The target is an RNA polymerase sigma-70 region 4 domain-containing protein from unclassified Bacillota, possibly just one domain of it.

Target sequence: MEIKRAVELLRGLADGVDPMTGRPLPDESVYNRPEIIRALHCVLRALQERADGAAATNAGRSWSAEEEARLLQEYGAGLTTETIARRHGRSIGAIETRLSELGQRDQIQFSMR

Starting minibinder: DDDDDDDDKRQLKAALKILKGIYKEVKKWLDDRKKRFREALEEGNEEEEEEEEEEELEEQEKLLKILAALIDFLERLVREDDDDEEEEEH

All structures and binding outcomes here are computed predictions, not laboratory measurements.

## Trial 1: Ala15Val + Trp29Phe

In the binder's first helix, Ala15 rests on target Val43 and Trp29 on target Val30. Predicted affinity declines sharply from the starting design, which remains the current lead. Phe29 keeps Val30, but Val15 meets target Leu47 instead of Val43, and contacts around target Tyr31 rearrange. The branched valine may fit poorly in alanine's space.

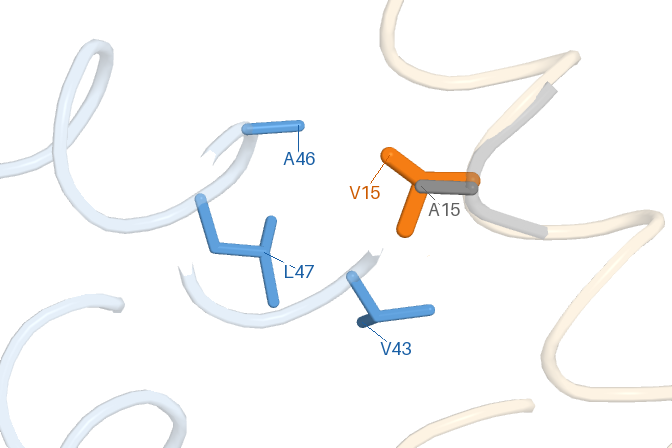
Ala15Val beside target Val43, Ala46 and Leu47, with the old side chain gray, the new one orange and target residues blue. The close-ups each come from a single predicted structure, whose polar contacts are dashed; a bond that most other predictions lack is treated as absent in the text.

## Trial 2: Ala15Glu + Leu63Gln

Binder Ala15 touches target Val43, and Leu63, in the second helix, touches target Tyr31. Binding-wise, the variant is predicted to be impaired. Glu15 lies against target Val43 and Ala46, while Gln63 leaves Tyr31 for target Leu13 and Leu25 and hydrogen-bonds to Asp18. That bond may not repay putting polar groups on greasy surfaces.

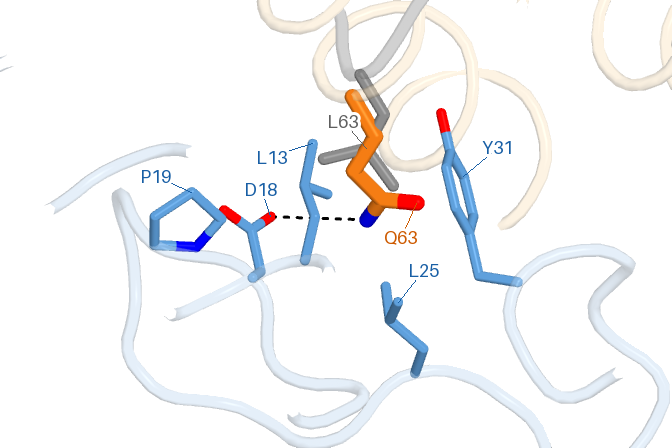
Leu63Gln with target Leu13, Asp18, Pro19, Leu25 and Tyr31.

## Trial 3: Gln11Leu + Glu59His

Binder Gln11 grazes target Ala46 and Glu49, and Glu59 has no lasting contact. Against the current lead, the pair is computed to be better, and both edits carry forward. Leu11 settles on Ala46, and His59 hydrogen-bonds to target Asp18 and leans on Met20. Binder Lys62 and Leu63 also gain packing on that loop. Added nonpolar contact and the removal of a negative charge near Asp18 could both help.

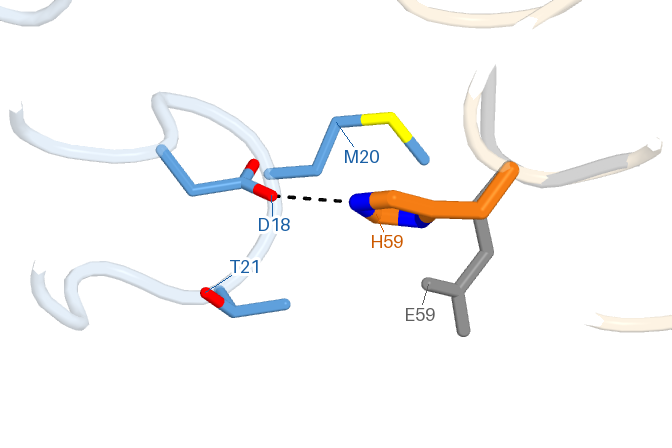
Glu59His with target Asp18, Met20 and Thr21, the old binder laid onto the new pose.

## Trial 4: Tyr23Leu + Glu56Leu

Neither Tyr23 in the binder's first helix nor Glu56 in its second steadily touches the target. Modelled affinity falls far below the current lead's. Neither leucine finds a partner, so the contacts do not explain the drop; an effect on the binder's own fold is possible.

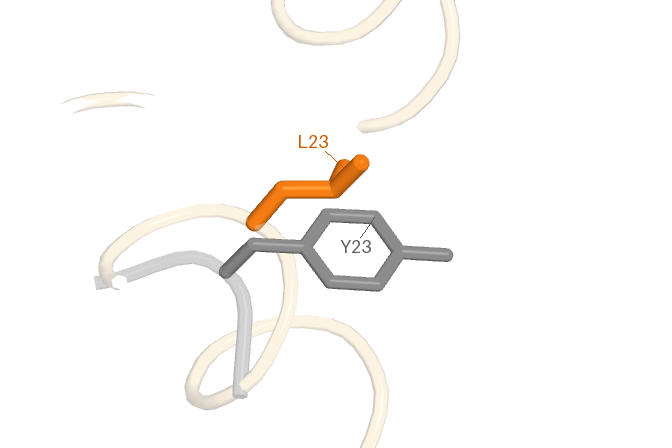
Tyr23Leu, with no target residue close enough to draw.

## Trial 5: Glu56Leu + Leu70Val

Binder Glu56 has no steady partner, while Leu70 sits among target Met1, Ala6, Leu9 and Leu10. Predicted binding is essentially unchanged, and the current lead stays. Val70 keeps those neighbors and Leu56 reaches target Pro26. Binder Asp8 gains a salt bridge to target Arg50, perhaps offset by lost packing on Met20 and Val43. With Glu56Leu tolerated here, Tyr23Leu becomes the likelier cause of trial 4's drop.

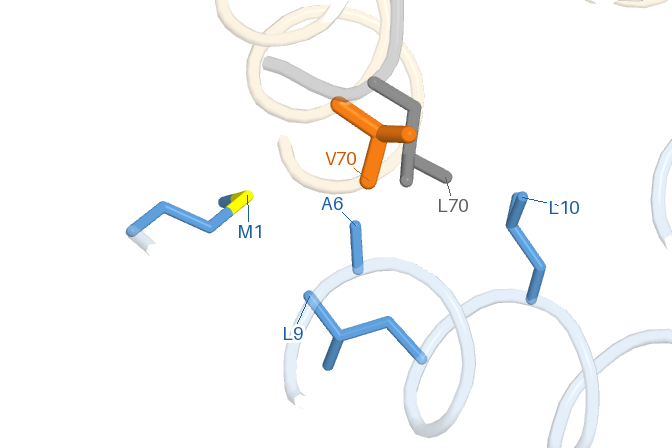
Leu70Val among target Met1, Ala6, Leu9 and Leu10.

## Trial 6: Trp29Phe + Leu70Val

Binder Trp29 covers target Val30, and Leu70 contacts the target's N-terminal helix. The variant is computed to be about equivalent to the current lead and is not kept. Phe29 holds Val30 and adds target Arg33, while Val70 lets go of Leu9. A smaller ring seems adequate, which points toward Ala15Val as the problem in trial 1.

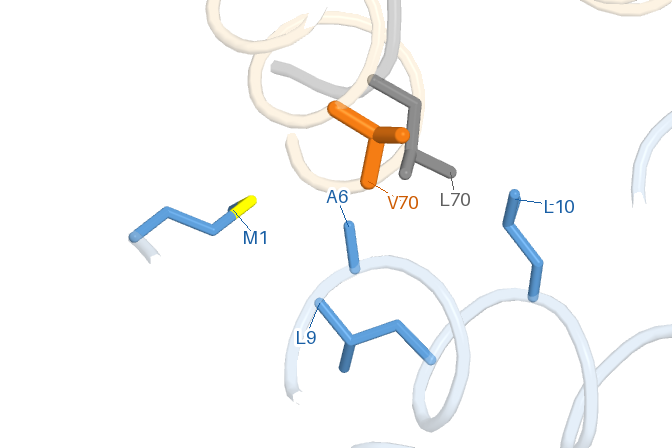
Leu70Val beside target Met1, Ala6, Leu9 and Leu10.

## Trial 7: Ile66Val + Leu77Ala

In the binder's second helix, Ile66 spans target Leu9 and Met20, and Leu77 touches target Thr80. Predicted affinity drops steeply from the current lead. Val66 keeps only Leu9, and Ala77 has no stable contact. Both side chains appear too short, though their shares of the loss cannot be separated.

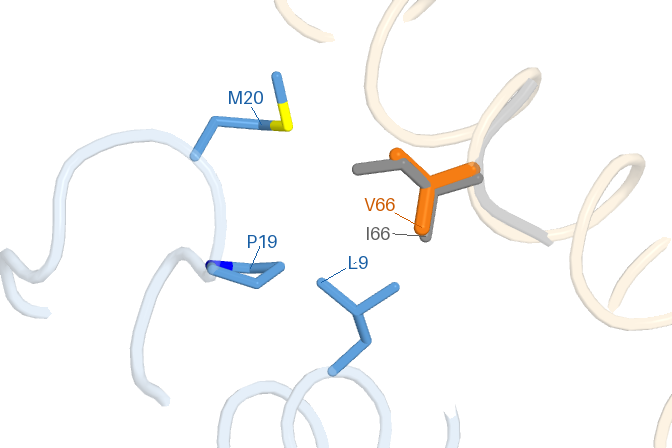
Ile66Val with target Leu9, Pro19 and Met20.

## Trial 8: Ala15Ile + Ile66Thr

Binder Ala15 lies on target Val43, and Ile66 on target Leu9 and Met20. Binding is predicted to be impaired. Ile15 moves to target Ala46 and Leu47, Thr66 loses Met20, and binder Leu63 and Leu67 come off target Tyr31. Extra bulk at 15 may displace the helices, while threonine, like valine, seems to lack the reach needed at 66.

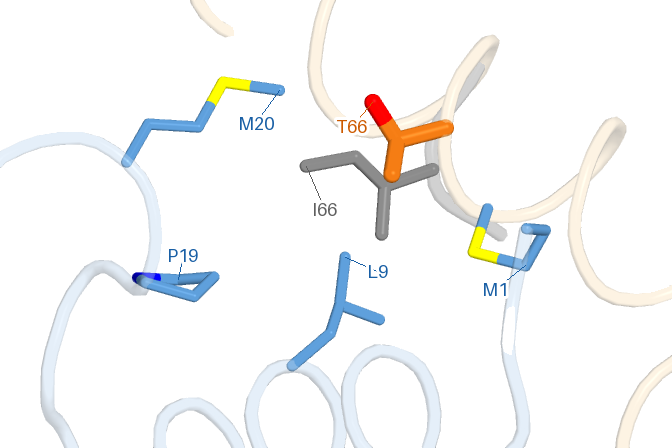
Ile66Thr with target Met1, Leu9, Pro19 and Met20.

## Trial 9: Leu12Val + Val26Leu

Binder Leu12 lies along target Arg50, and Val26 against target Val30 and Tyr31. Relative to the current lead, the computed result is far worse. Leu26 keeps its partners, but Val12 only brushes target Ala46. The pose shifts, and the first helix loses packing on target Ala39, Val43 and Ala46. Either size change could have unseated it.

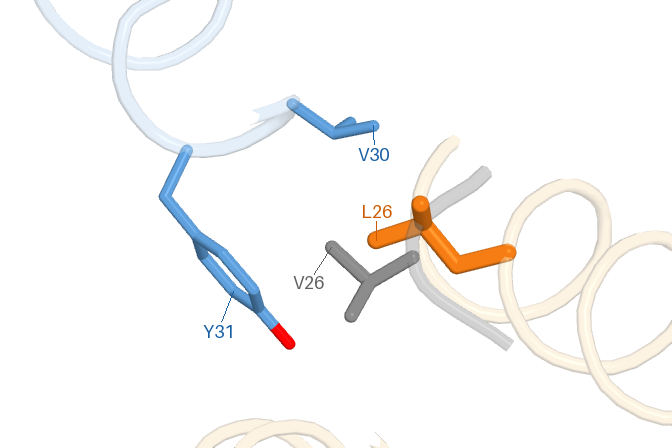
Val26Leu against target Val30 and Tyr31.

## Trial 10: Leu64Met + Leu77Ser

Binder Leu64 skims target Tyr31, and Leu77 rests on target Thr80. Modelled affinity shows a large decline from the current lead. Met64 is just as marginal, Ser77 makes no steady contact, and binder Leu70 loses target Leu9. As with alanine, a small residue at 77 may leave this end of the helix poorly supported.

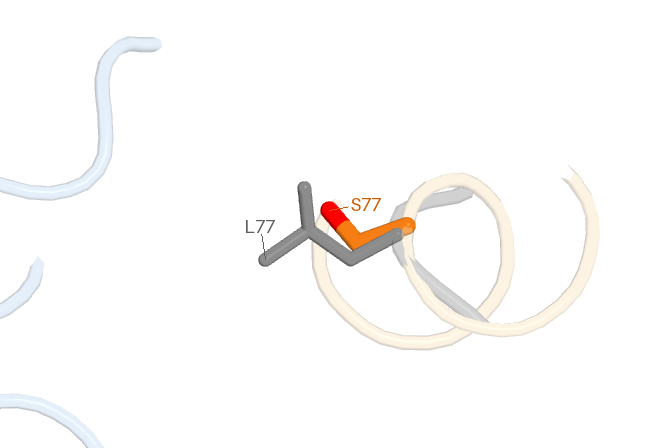
Leu77Ser, the old binder laid onto the new pose, with no target residue close enough to draw.

## Trial 11: Ile22Val + Leu77Phe

Binder Ile22 nestles among target Ile36, Ala39 and Leu40, while Leu77 meets target Thr80. The variant is expected to bind more weakly. Val22 retains only Ile36, and Phe77 swaps Thr80 for target Ile3 and Arg50. Removing a methyl group at 22 probably underfills a hydrophobic patch, though the ring may also be costly.

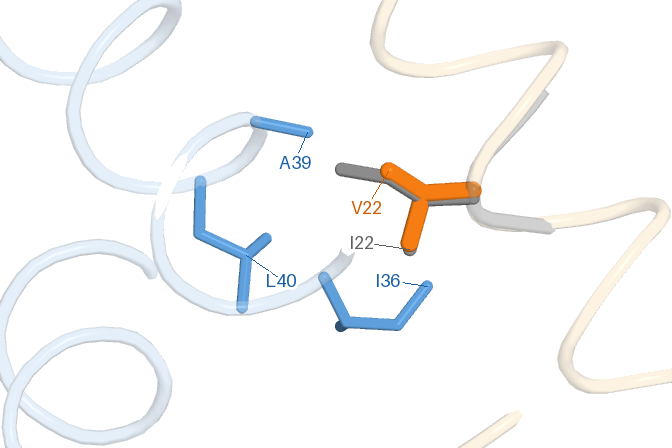
Ile22Val with target Ile36, Ala39 and Leu40.

## Trial 12: Leu70Ala + Leu74Glu

Binder Leu70 contacts target Met1, Ala6, Leu9 and Leu10, and Leu74 contacts target Leu47. The prediction is far worse than for the current lead. Ala70 holds only Leu10, and Glu74 hardly reaches target Val43 and Leu47. A cavity and a charge in this nonpolar region are both plausible penalties.

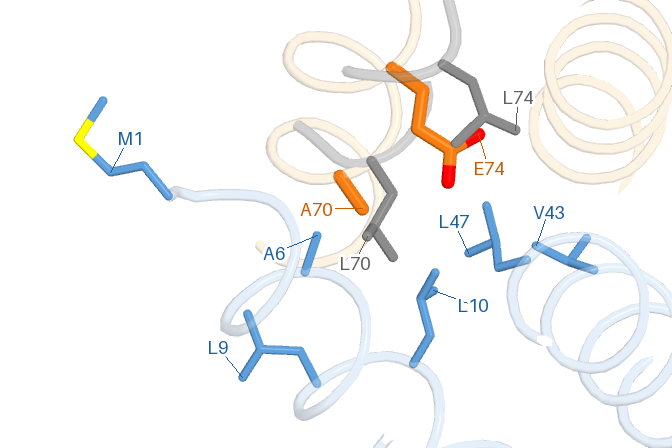
Leu70Ala + Leu74Glu with target Met1, Ala6, Leu9, Leu10, Val43 and Leu47.

## Trial 13: Glu52Lys + Arg76Ser

Binder Glu52 has no steady target partner, and Arg76 lightly touches target Met1, Gly78 and Thr80. Predicted affinity declines from the current lead. Neither new residue engages the target. So little contact is lost that the cause is unclear, although serine's weaker preference for helices may matter.

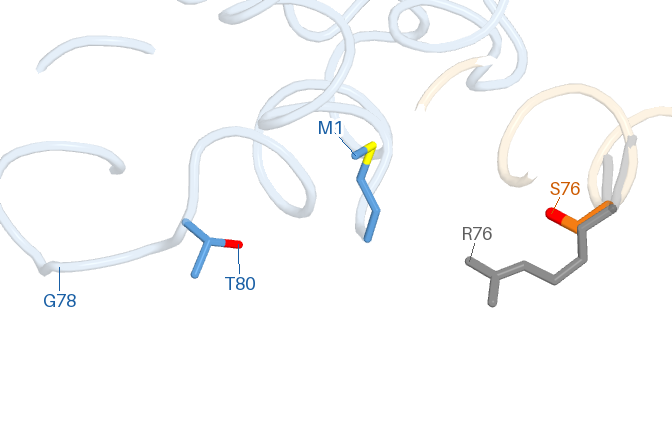
Arg76Ser near target Met1, Gly78 and Thr80.

## Trial 14: Glu25Thr + Leu70Val

Binder Glu25 grazes target Ile36, and Leu70 sits on target Met1, Ala6, Leu9 and Leu10. Binding is predicted to improve, and both edits enter the current lead. Thr25 packs against Ile36, Val70 keeps all but Leu9, and binder Asp8 forms a salt bridge with target Arg50. Leu70Val and that bridge also appeared in the neutral trials 5 and 6, so threonine, with a methyl group suited to Ile36, is the likelier contributor.

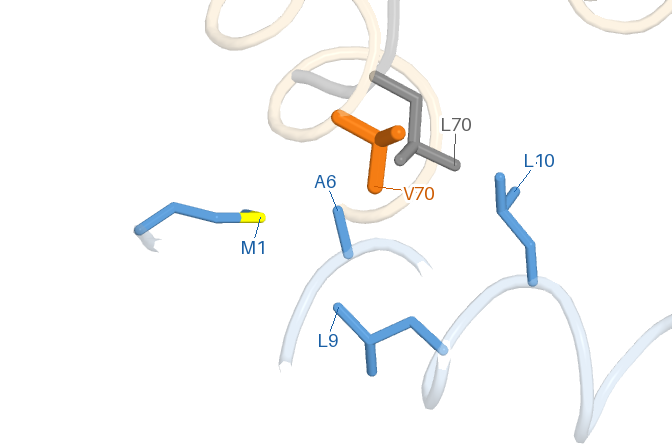
Leu70Val with target Met1, Ala6, Leu9 and Leu10.

## Trial 15: Phe73Ala + Leu74Phe

Binder Phe73 covers target Met1, Glu2, Ile3 and Ala6, while Leu74 now just brushes Ile3. The computed outcome is worse than the current lead. Ala73 keeps only Met1, Phe74 reaches target Ile3, Ala6, Leu10 and Leu47, and binder Asp8 loses a salt bridge to target Arg86. A ring at 74 apparently cannot replace the one at 73.

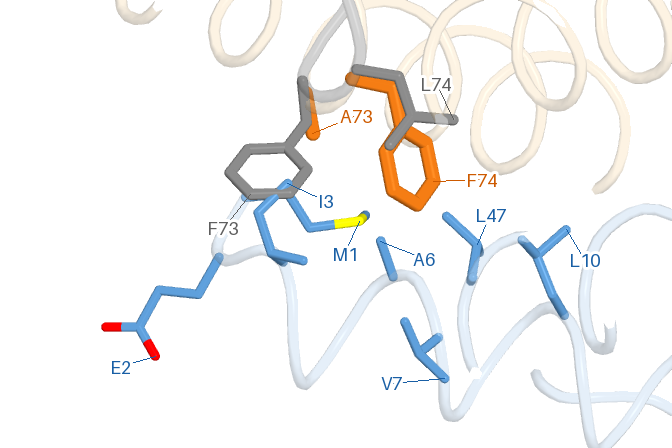
Phe73Ala + Leu74Phe with target Met1, Glu2, Ile3, Ala6, Val7, Leu10 and Leu47.

## Trial 16: Leu12Asn + Leu64Val

Binder Leu12 lies against target Arg50, and Leu64 is at the fringe of target Tyr31. Modelled affinity falls sharply from the current lead. The new residues keep similar contacts, but binder Asp8 loses its salt bridges to target Arg50 and Arg86. Leucine may better support the nonpolar stem of Arg50, though a cost at 64 cannot be excluded.

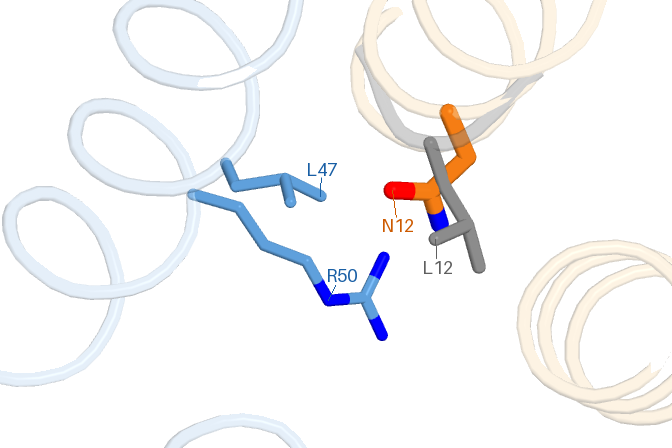
Leu12Asn beside target Leu47 and Arg50.

## Trial 17: Ile22Val + Ala69Ile

Binder Ile22 touches target Ile36, Ala39 and Leu40, and Ala69 makes slight contact with target Met1. Predicted binding is severely impaired. Ile69 now rests on Met1, but Val22 again gives up Ala39 and Leu40. The repeat suggests that this patch needs isoleucine's length, and the bulk at 69 may add to the loss.

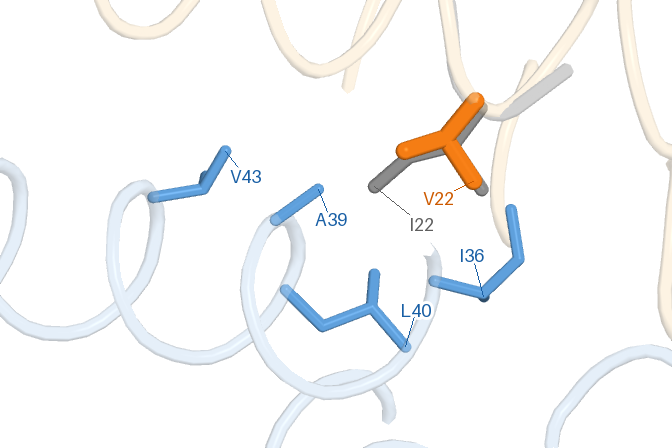
Ile22Val near target Ile36, Ala39, Leu40 and Val43.

## Trial 18: His59Asn + Phe73Ala

Binder His59 hydrogen-bonds to target Asp18 and touches Met20, while Phe73 covers the target's N-terminus. Compared with the current lead, the variant is predicted to be worse. Asn59 preserves the hydrogen bond but loses Met20, and Ala73 again holds only target Met1. Both rings probably supply packing that smaller residues cannot.

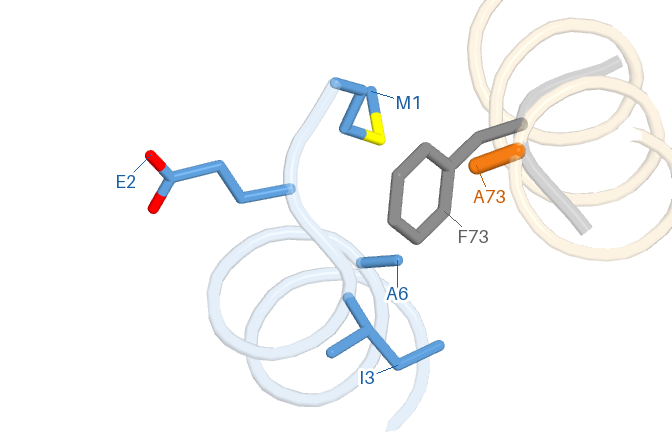
Phe73Ala with target Met1, Glu2, Ile3 and Ala6.

## Trial 19: Leu11Phe + Leu12Glu

Binder Leu11 contacts target Ala46, Glu49 and Arg50, and Leu12 shares Arg50. Predicted affinity declines steeply from the current lead. Phe11 only skims Ala46 and Glu49. Glu12 forms a salt bridge with Arg50, but binder Asp8 loses its bridges to Arg50 and Arg86. The new ion pair seems a poor trade for those bridges and the leucine packing.

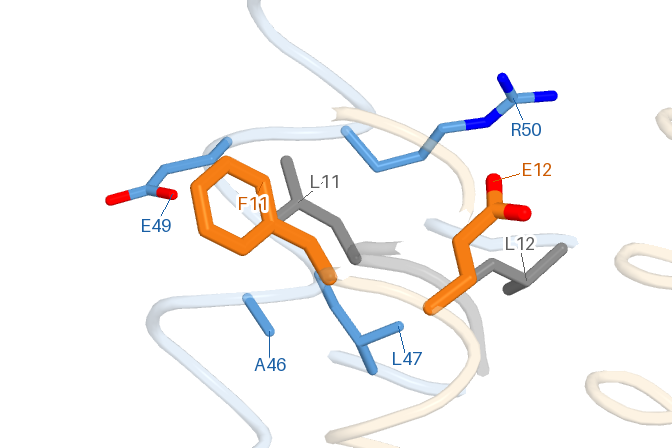
Leu11Phe + Leu12Glu with target Ala46, Leu47, Glu49 and Arg50.

## Final design

The best design is that of trial 14, carrying Gln11Leu + Glu25Thr + Glu59His + Leu70Val. It is predicted to bind far better than the start, with a confidently modelled interface.

Final sequence: DDDDDDDDKRLLKAALKILKGIYKTVKKWLDDRKKRFREALEEGNEEEEEEEEEEELEHQEKLLKILAAVIDFLERLVREDDDDEEEEEH

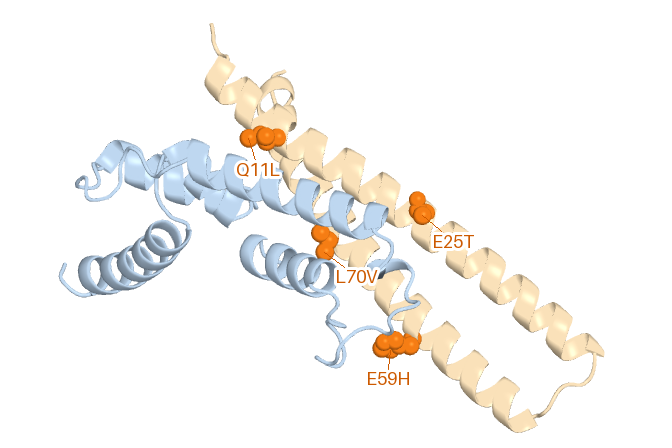
The final complex, with the target pale blue, the binder pale orange and side chains that differ from the start as orange spheres.

## What this target wants

The predictions favor two helices with closely fitted nonpolar side chains and a few polar anchors. Since all edits came in pairs, preferences at single positions are inferences.

On the binder's first helix, they favor Leu11 and Leu12 around target Ala46 and Arg50, with Asp8 pairing with target Arg50 and Arg86. Position 15 suits a small alanine. Ile22 fills the target's Ile36, Ala39 and Leu40 patch, with Thr25 alongside. Binder Ile18 and Val26 extend the nonpolar face, and either tryptophan or phenylalanine serves at 29.

On the second helix, they favor His59 for target Asp18 and Met20, Leu63 and Leu67 for Tyr31, and Ile66 for Leu9 and Met20. The target's N-terminus suits valine or leucine at 70 and phenylalanine at 73. Binder Leu77 and Glu80 meet the region around target Thr80, through packing and, for Glu80, hydrogen bonds.

The predictions disfavor enlarging Ala15, replacing Leu12, shortening Ile22, Ile66, Phe73 or Leu77, cutting position 70 to alanine, and placing charges on nonpolar patches. Even Tyr23, with no steady target contact, appears best left alone.